Biochemist: A tryptophan, wedged in sequence between an aspartate and a phenylalanine, marks our site on bacterial NADH-quinone oxidoreductase subunit C.

The target reads: MEEQPTTDNSEYIILKIAKILEDKFSGCIDGEVHSDFIQLKPEKWFEISKFLKEDPDTYFDSLQCNTGFDLGDGLLESRYNLHSMKHLHSIEIRIKVNIDNPDIPSVESVWRVADWFERETYDMFGINFTGHRDLRRILLPEDWDGWPLRKDYEEQETYHGIVVPKVKEGWE

The starting minibinder, 83 residues long, reads: MSELEKKFKELEEILDKDPEEYAKRSDEVFDIIAEENKWEEFMPKMLQLRGKVLEYIRKNKIPSEELKKQIELFRKYIGRYMN

Folding the sequences together gives this model.
């Protein structure tokens, strides 16, 4: 059965942006084009992020969220929710990496809030945002072992989703 | 109230009036926070601002379920950090 037409403006925007990206950065899309996100290969992400922010037709001047995800099977993913305050359109970008070499280019020089978001994602998942000015833990203590949102992480140190830390001096 | 705290508060006021100006000024404010290594100091204010921006986007027909999950996850870990 055929996918029925939708009046959902977000799907139209995603497909439009995906076409723009494929035309400008041939081969940048990882796999097929989805109705609710754009999967990109990591190699050109920095250049694509600058384009997405600066080009008049995309003009994604706001990074609303960056977060990580453990897909299982040795894959991590970084997800970005972008919005244009000028055009009032939004997209979600997803970038997969191998857990054994989880390097994704930093975009903190494109959207300054990514300085914080990338540290948060690093802290939880261990994704290495290459080129970040100061990539270190921000939510957990610096001496914390492991990546708490990975699927193979043991949560003995938490109660009701709250970490019970052994606070080191200067933590407060 | 510090100068940086005042600028941060103004971001919340500008969001509804001039969203494009919000985007510009937020980059400027966040750059100062990053340069001065003050993210930890501003984390409670960032959580509050992030919630207001996500509500603004939700009201303007932005897909909200994934963003809600991100807000909840962020609040979960912020609560641990703030304790």

Structural biologist: Every structure and binding effect here is a computed prediction, not a laboratory measurement. The start, our first lead, has no reliable placement on the target.

Biochemist: Does R50A, in binder helix 3, make a weaker or stronger predicted partner?

Structural biologist: R50 has no assignable contacts yet. Weaker, the prediction says. The binder still doesn't settle, so contacts offer no explanation.

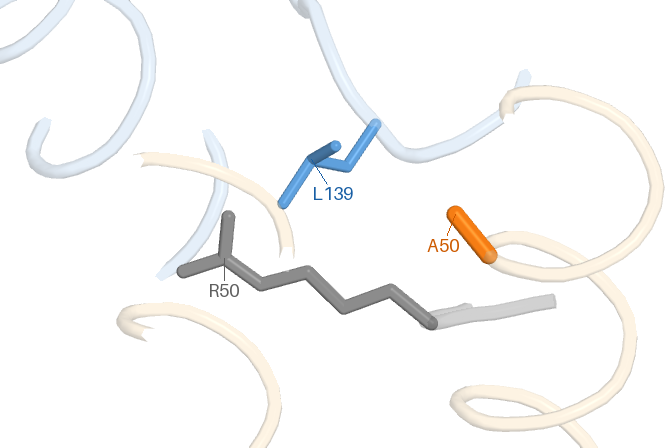
R50A near target L139, with the old binder overlaid on the new pose; close-ups show old side chains gray, new ones orange and target residues blue. These views use one predicted model apiece and draw its polar contacts as dashes; a bond that most other predictions lack is treated as absent in the text.

Biochemist: Would R50H, at that same unplaced arginine, be expected to bind less well than the current lead?

Structural biologist: Yes, less well in the model, again without a dependable pose. The start stays.

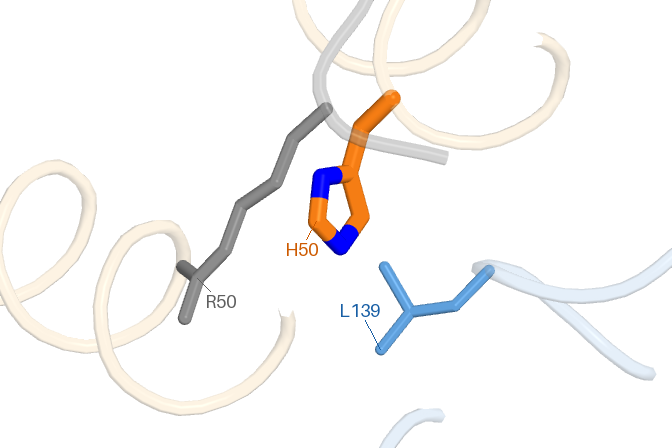
R50H near target L139, with the old binder overlaid on the new pose.

Biochemist: Do E66D and Q70Y together, in helix 4, tighten or loosen modelled binding?

Structural biologist: Neither original residue has a known partner. Predicted binding tightens, and both mutations carry forward. A pose emerges, with D66 against target F69 and salt-bridged to R79, and Y70 against target T67. A charge pair and a ring may anchor the helix, though their contributions can't be separated.

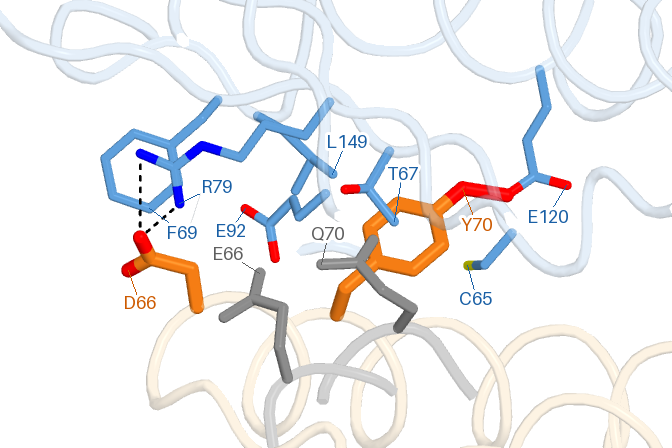
E66D and Q70Y with target T67, F69 and R79.

Biochemist: Is N60Y, in helix 3, computed to be a weaker or stronger partner?

Structural biologist: N60 makes no consistent contact. Much stronger, by prediction, so this becomes the current lead. Y60 lies against target H83 and L88, probably covering surface that asparagine can't reach. The binder also shifts, gaining contacts with target D115, I138 and L139 while losing others at C65 and N66.

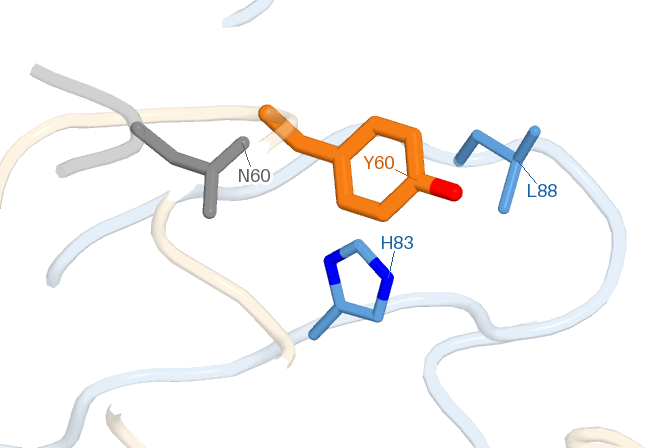
N60Y with target H83 and L88.

Biochemist: Would F30I with R50T be predicted to bind less well than the current lead?

Structural biologist: F30, in helix 2, rests on target R112 and V113; R50 touches target F117 and pairs with E120. Yes, far less well in the model, and the pose becomes unreliable. Losing the ring, the salt bridge or both could be responsible.

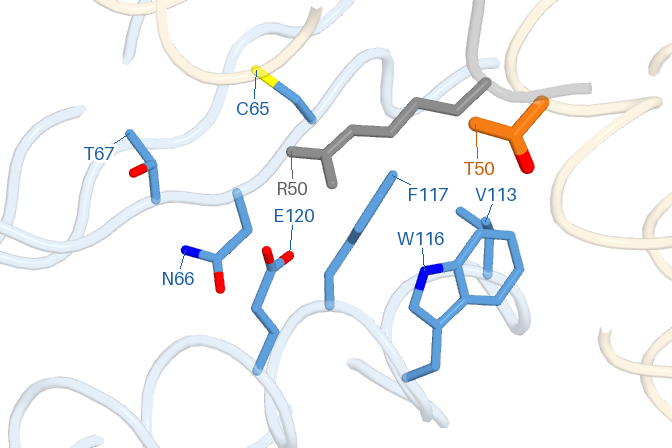
R50T with target W116, F117 and E120.

Biochemist: Is P19V, in helix 2, expected to bind more tightly or more loosely?

Structural biologist: P19 sits against target M85. More loosely, as computed. Valine only grazes target Q64, and binder E20 and Y22 also leave M85 as the pose moves. Proline may help seat this end of the helix.

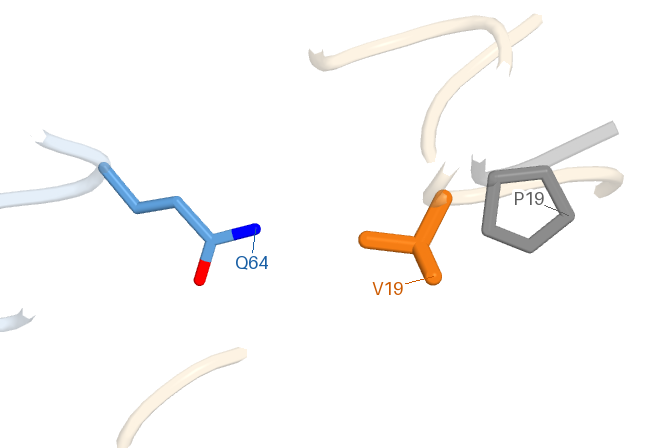
P19V near target Q64, with the old binder overlaid on the new pose.

Biochemist: Is A34Y, further along that helix, predicted to be weaker or stronger?

Structural biologist: A34 touches target D115. Much weaker, the model suggests. Tyrosine reaches target R112, D115 and R133, but the binder shifts and P19, E20 and Y22 lose their hold around target M85 and K86. The extra bulk seems to displace the helix.

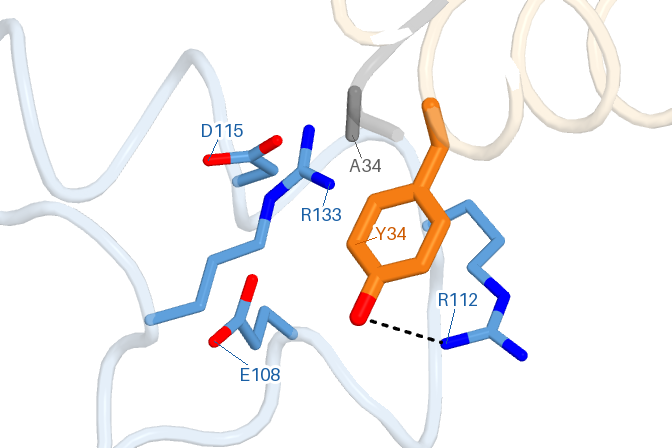
A34Y with target R112, D115 and R133.

Biochemist: Would M43Q, in helix 3, be expected to bind less well?

Structural biologist: M43 nestles among target W116, I138 and L139. Yes, far less well by prediction. Glutamine keeps L139 and hydrogen-bonds to the I138 backbone but loses W116. A polar amide is probably a poor fit for this greasy patch.

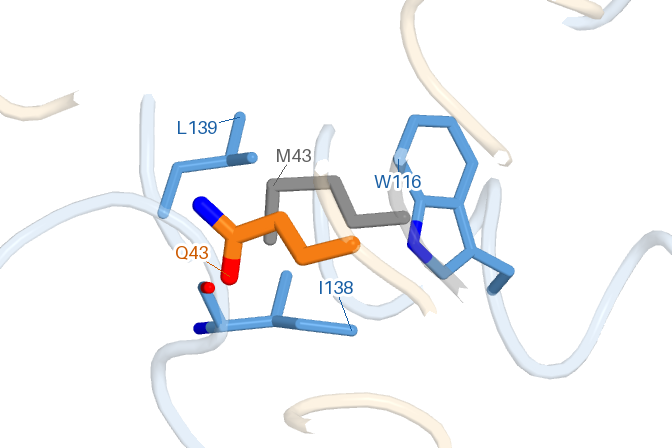
M43Q with target W116, I138 and L139.

Biochemist: Does Y70H tighten or loosen computed binding?

Structural biologist: Y70 now lies against target T67, F125 and L149. Modelled binding loosens. Histidine hydrogen-bonds to target T67 and E120, but the pose shifts and the F125 and L149 contacts go. Like the original glutamine, it presumably offers too little hydrophobic surface.

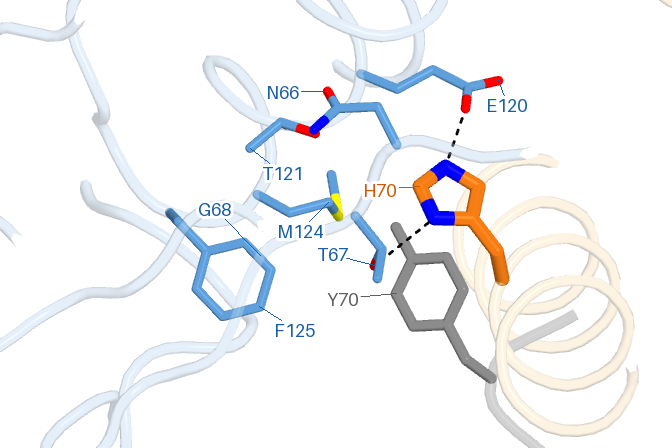
Y70H with target T67, E120 and F125.

Biochemist: Is I78R, in helix 4, modelled as a weaker or stronger partner?

Structural biologist: I78 leans on target L139. Much weaker, by prediction. Arginine still touches L139 and hydrogen-bonds to the target's I138 backbone, but the binder moves and its Y81 leaves L139. Charge appears ill suited to this nonpolar spot.

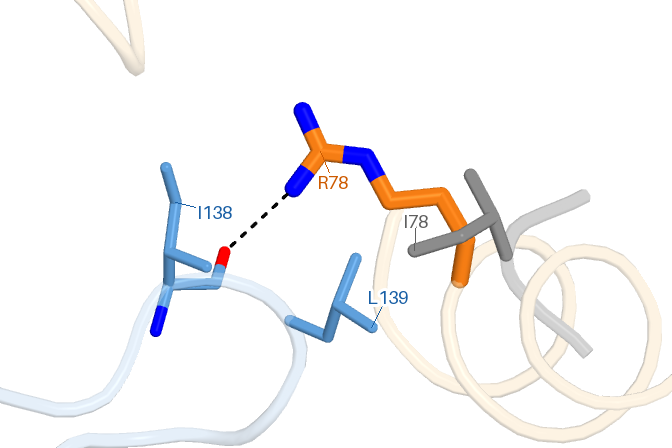
I78R with target I138 and L139.

Biochemist: Would Y56W with Y77M be predicted to bind less well than the current lead?

Structural biologist: Y56 touches target M85, while Y77 spans target M124, L140 and V163. Yes, far less well, as computed. In a shifted pose, W56 adds target H83 and L88, binder Y60 loses H83, and M77 touches only target L149. Either crowding by tryptophan or the missing ring at 77 could matter.

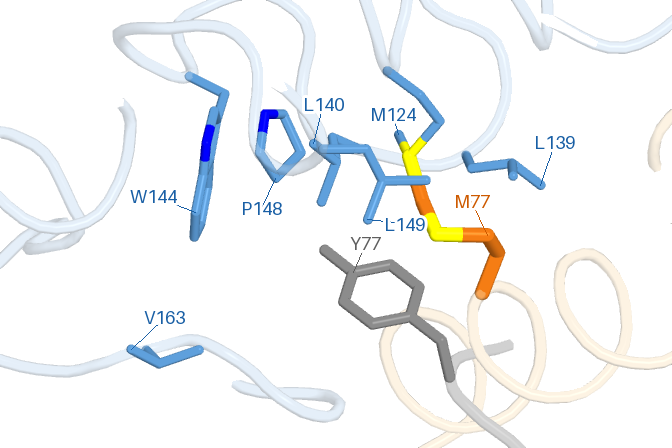
Y77M with target M124, L140, L149 and V163.

Biochemist: Is the design with L73I and K76Y computed to bind more tightly or more loosely?

Structural biologist: L73 touches target W171; K76 has no regular partner. Far more loosely, in the model. The pose moves, I73 meets target L149, and Y76 finds nothing lasting. Isoleucine's branching may suit the helix poorly, but neither mutation is isolated.

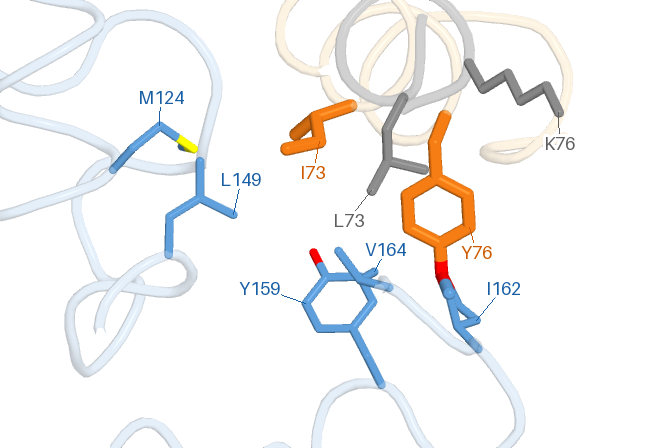
L73I and K76Y near target M124 and L149, with the old binder overlaid on the new pose.

Biochemist: Is K69Y expected to be weaker or stronger?

Structural biologist: K69 also lacks a persistent contact. Much weaker, the prediction says. Tyrosine gains no partner, and binder Y81 trades target L139 for W144. The contacts don't explain so large a drop.

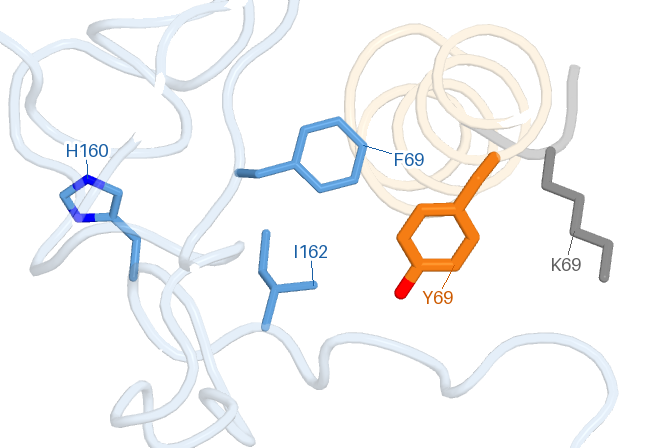
K69Y near target F69, H160 and I162.

Biochemist: Would Y77L alone be predicted to bind less well?

Structural biologist: It replaces the ring spanning target M124, L140 and V163. Yes, far less well in the model. Leucine keeps only M124, and the binder shifts. As with methionine, being hydrophobic seems insufficient without the ring's breadth.

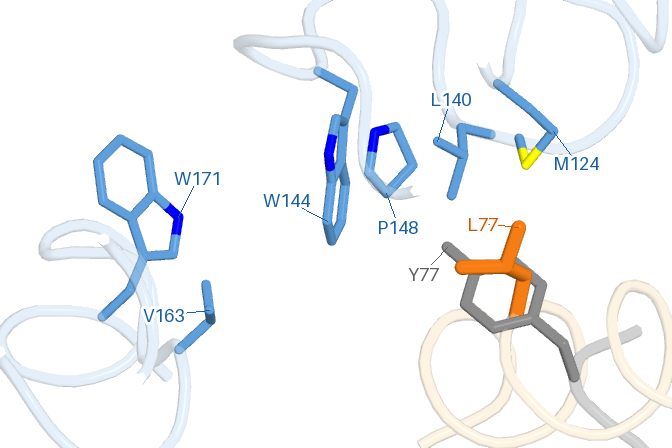
Y77L with target M124, L140 and V163.

Biochemist: Does F74L, in the same helix, tighten or loosen modelled binding?

Structural biologist: F74 rests on target E120 and L139. Predicted binding tightens greatly, making this the current lead. Leucine keeps both and adds target M124, while binder L54, D66 and Y70 gain packing with target C65, R79 and E120, respectively. The smaller side chain probably lets the helices seat more closely.

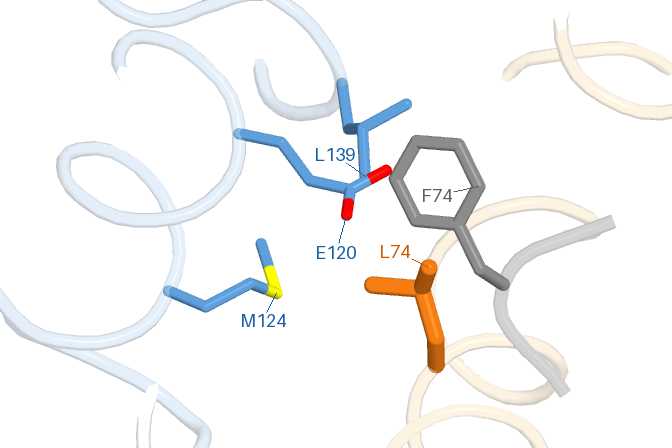
F74L with target E120, M124 and L139.

Biochemist: Do A23L and R58N together make a weaker or stronger predicted partner?

Structural biologist: A23 sits against target D61 and M85; R58 has no stable contact. Much weaker, as computed. L23 adds target S62 and N58 stays unengaged, but binder E20 leaves target M85 and K86, and binder D27 loses its salt bridge to target K53. Leucine may prop helix 2 away, though R58N could contribute.

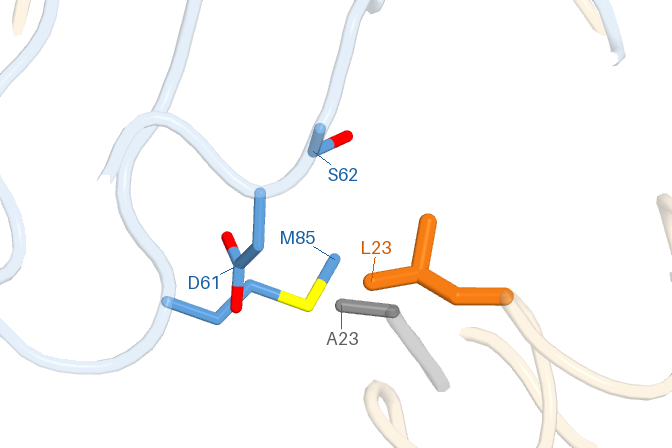
A23L with target D61, S62 and M85.

Biochemist: Would Y60M be expected to bind less well than the current lead?

Structural biologist: Y60 covers target H83 and L88. Yes, far less well by prediction. Methionine touches both, yet binder L47 and R50 come off target W116. Since asparagine also trails tyrosine here, a rigid ring may help position helix 3.

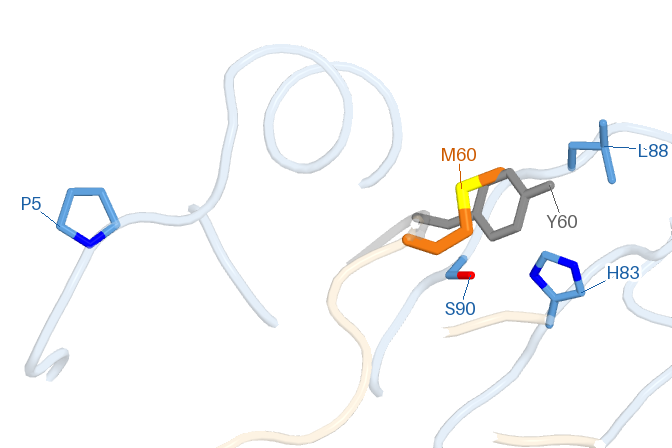
Y60M with target H83 and L88.

Biochemist: Is the design with D27E and S64D predicted to bind more tightly or more loosely?

Structural biologist: D27 pairs with target K53 and hydrogen-bonds to the R112 backbone; S64, in a loop, just brushes target E92 and R94. Far more loosely, the model says. E27 keeps both bonds, while D64 pairs with R94 but sits near the negative E92. Binder D31 also loses its salt bridge to target R133. Repulsion or glutamate's extra length could be the cause.

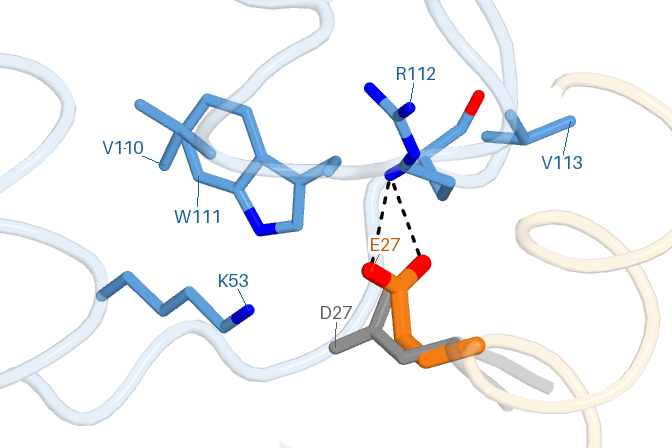
D27E with target K53, W111 and R112.

Biochemist: Which design comes out best overall?

Structural biologist: The one carrying N60Y, E66D, Q70Y and F74L. It is predicted to bind far better than the start, with a confidently modelled interface.

Its sequence is: MSELEKKFKELEEILDKDPEEYAKRSDEVFDIIAEENKWEEFMPKMLQLRGKVLEYIRKYKIPSEDLKKYIELLRKYIGRYMN

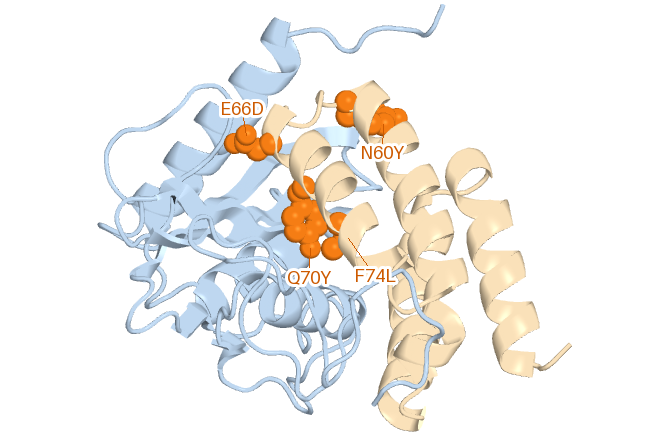
The final complex, target pale blue and binder pale orange, with side chains that differ from the start as orange spheres.

Biochemist: So what does this target want from a binder?

Structural biologist: The predictions favor a hydrophobic center. Binder W39, M43, M46 and L47 gather around target W116, while M43, L74 and I78 meet target L139. Tyrosines suit binder position 60, against target H83 and L88; position 70, against target T67, F125 and L149; and position 77, against target M124 and L140. At 74, leucine is preferred to phenylalanine.

Complementary charges surround that center: binder D27 with target K53, D31 with R112 and R133, E40 with R119 and R136, R50 with E120, and D66 with R79. Few of these pairs are probed, and none alone in a settled pose. Along helix 2, the predictions favor keeping proline at 19 and alanine at 34 and, less certainly, alanine at 23 and phenylalanine at 30.

They argue against polar replacements at 43, 70 and 78, even when these gain hydrogen bonds, and against giving up the rings at 60 and 77. They also discourage adding bulk where helix 2 already lies close, or a tyrosine at 69, where it finds nothing to hold.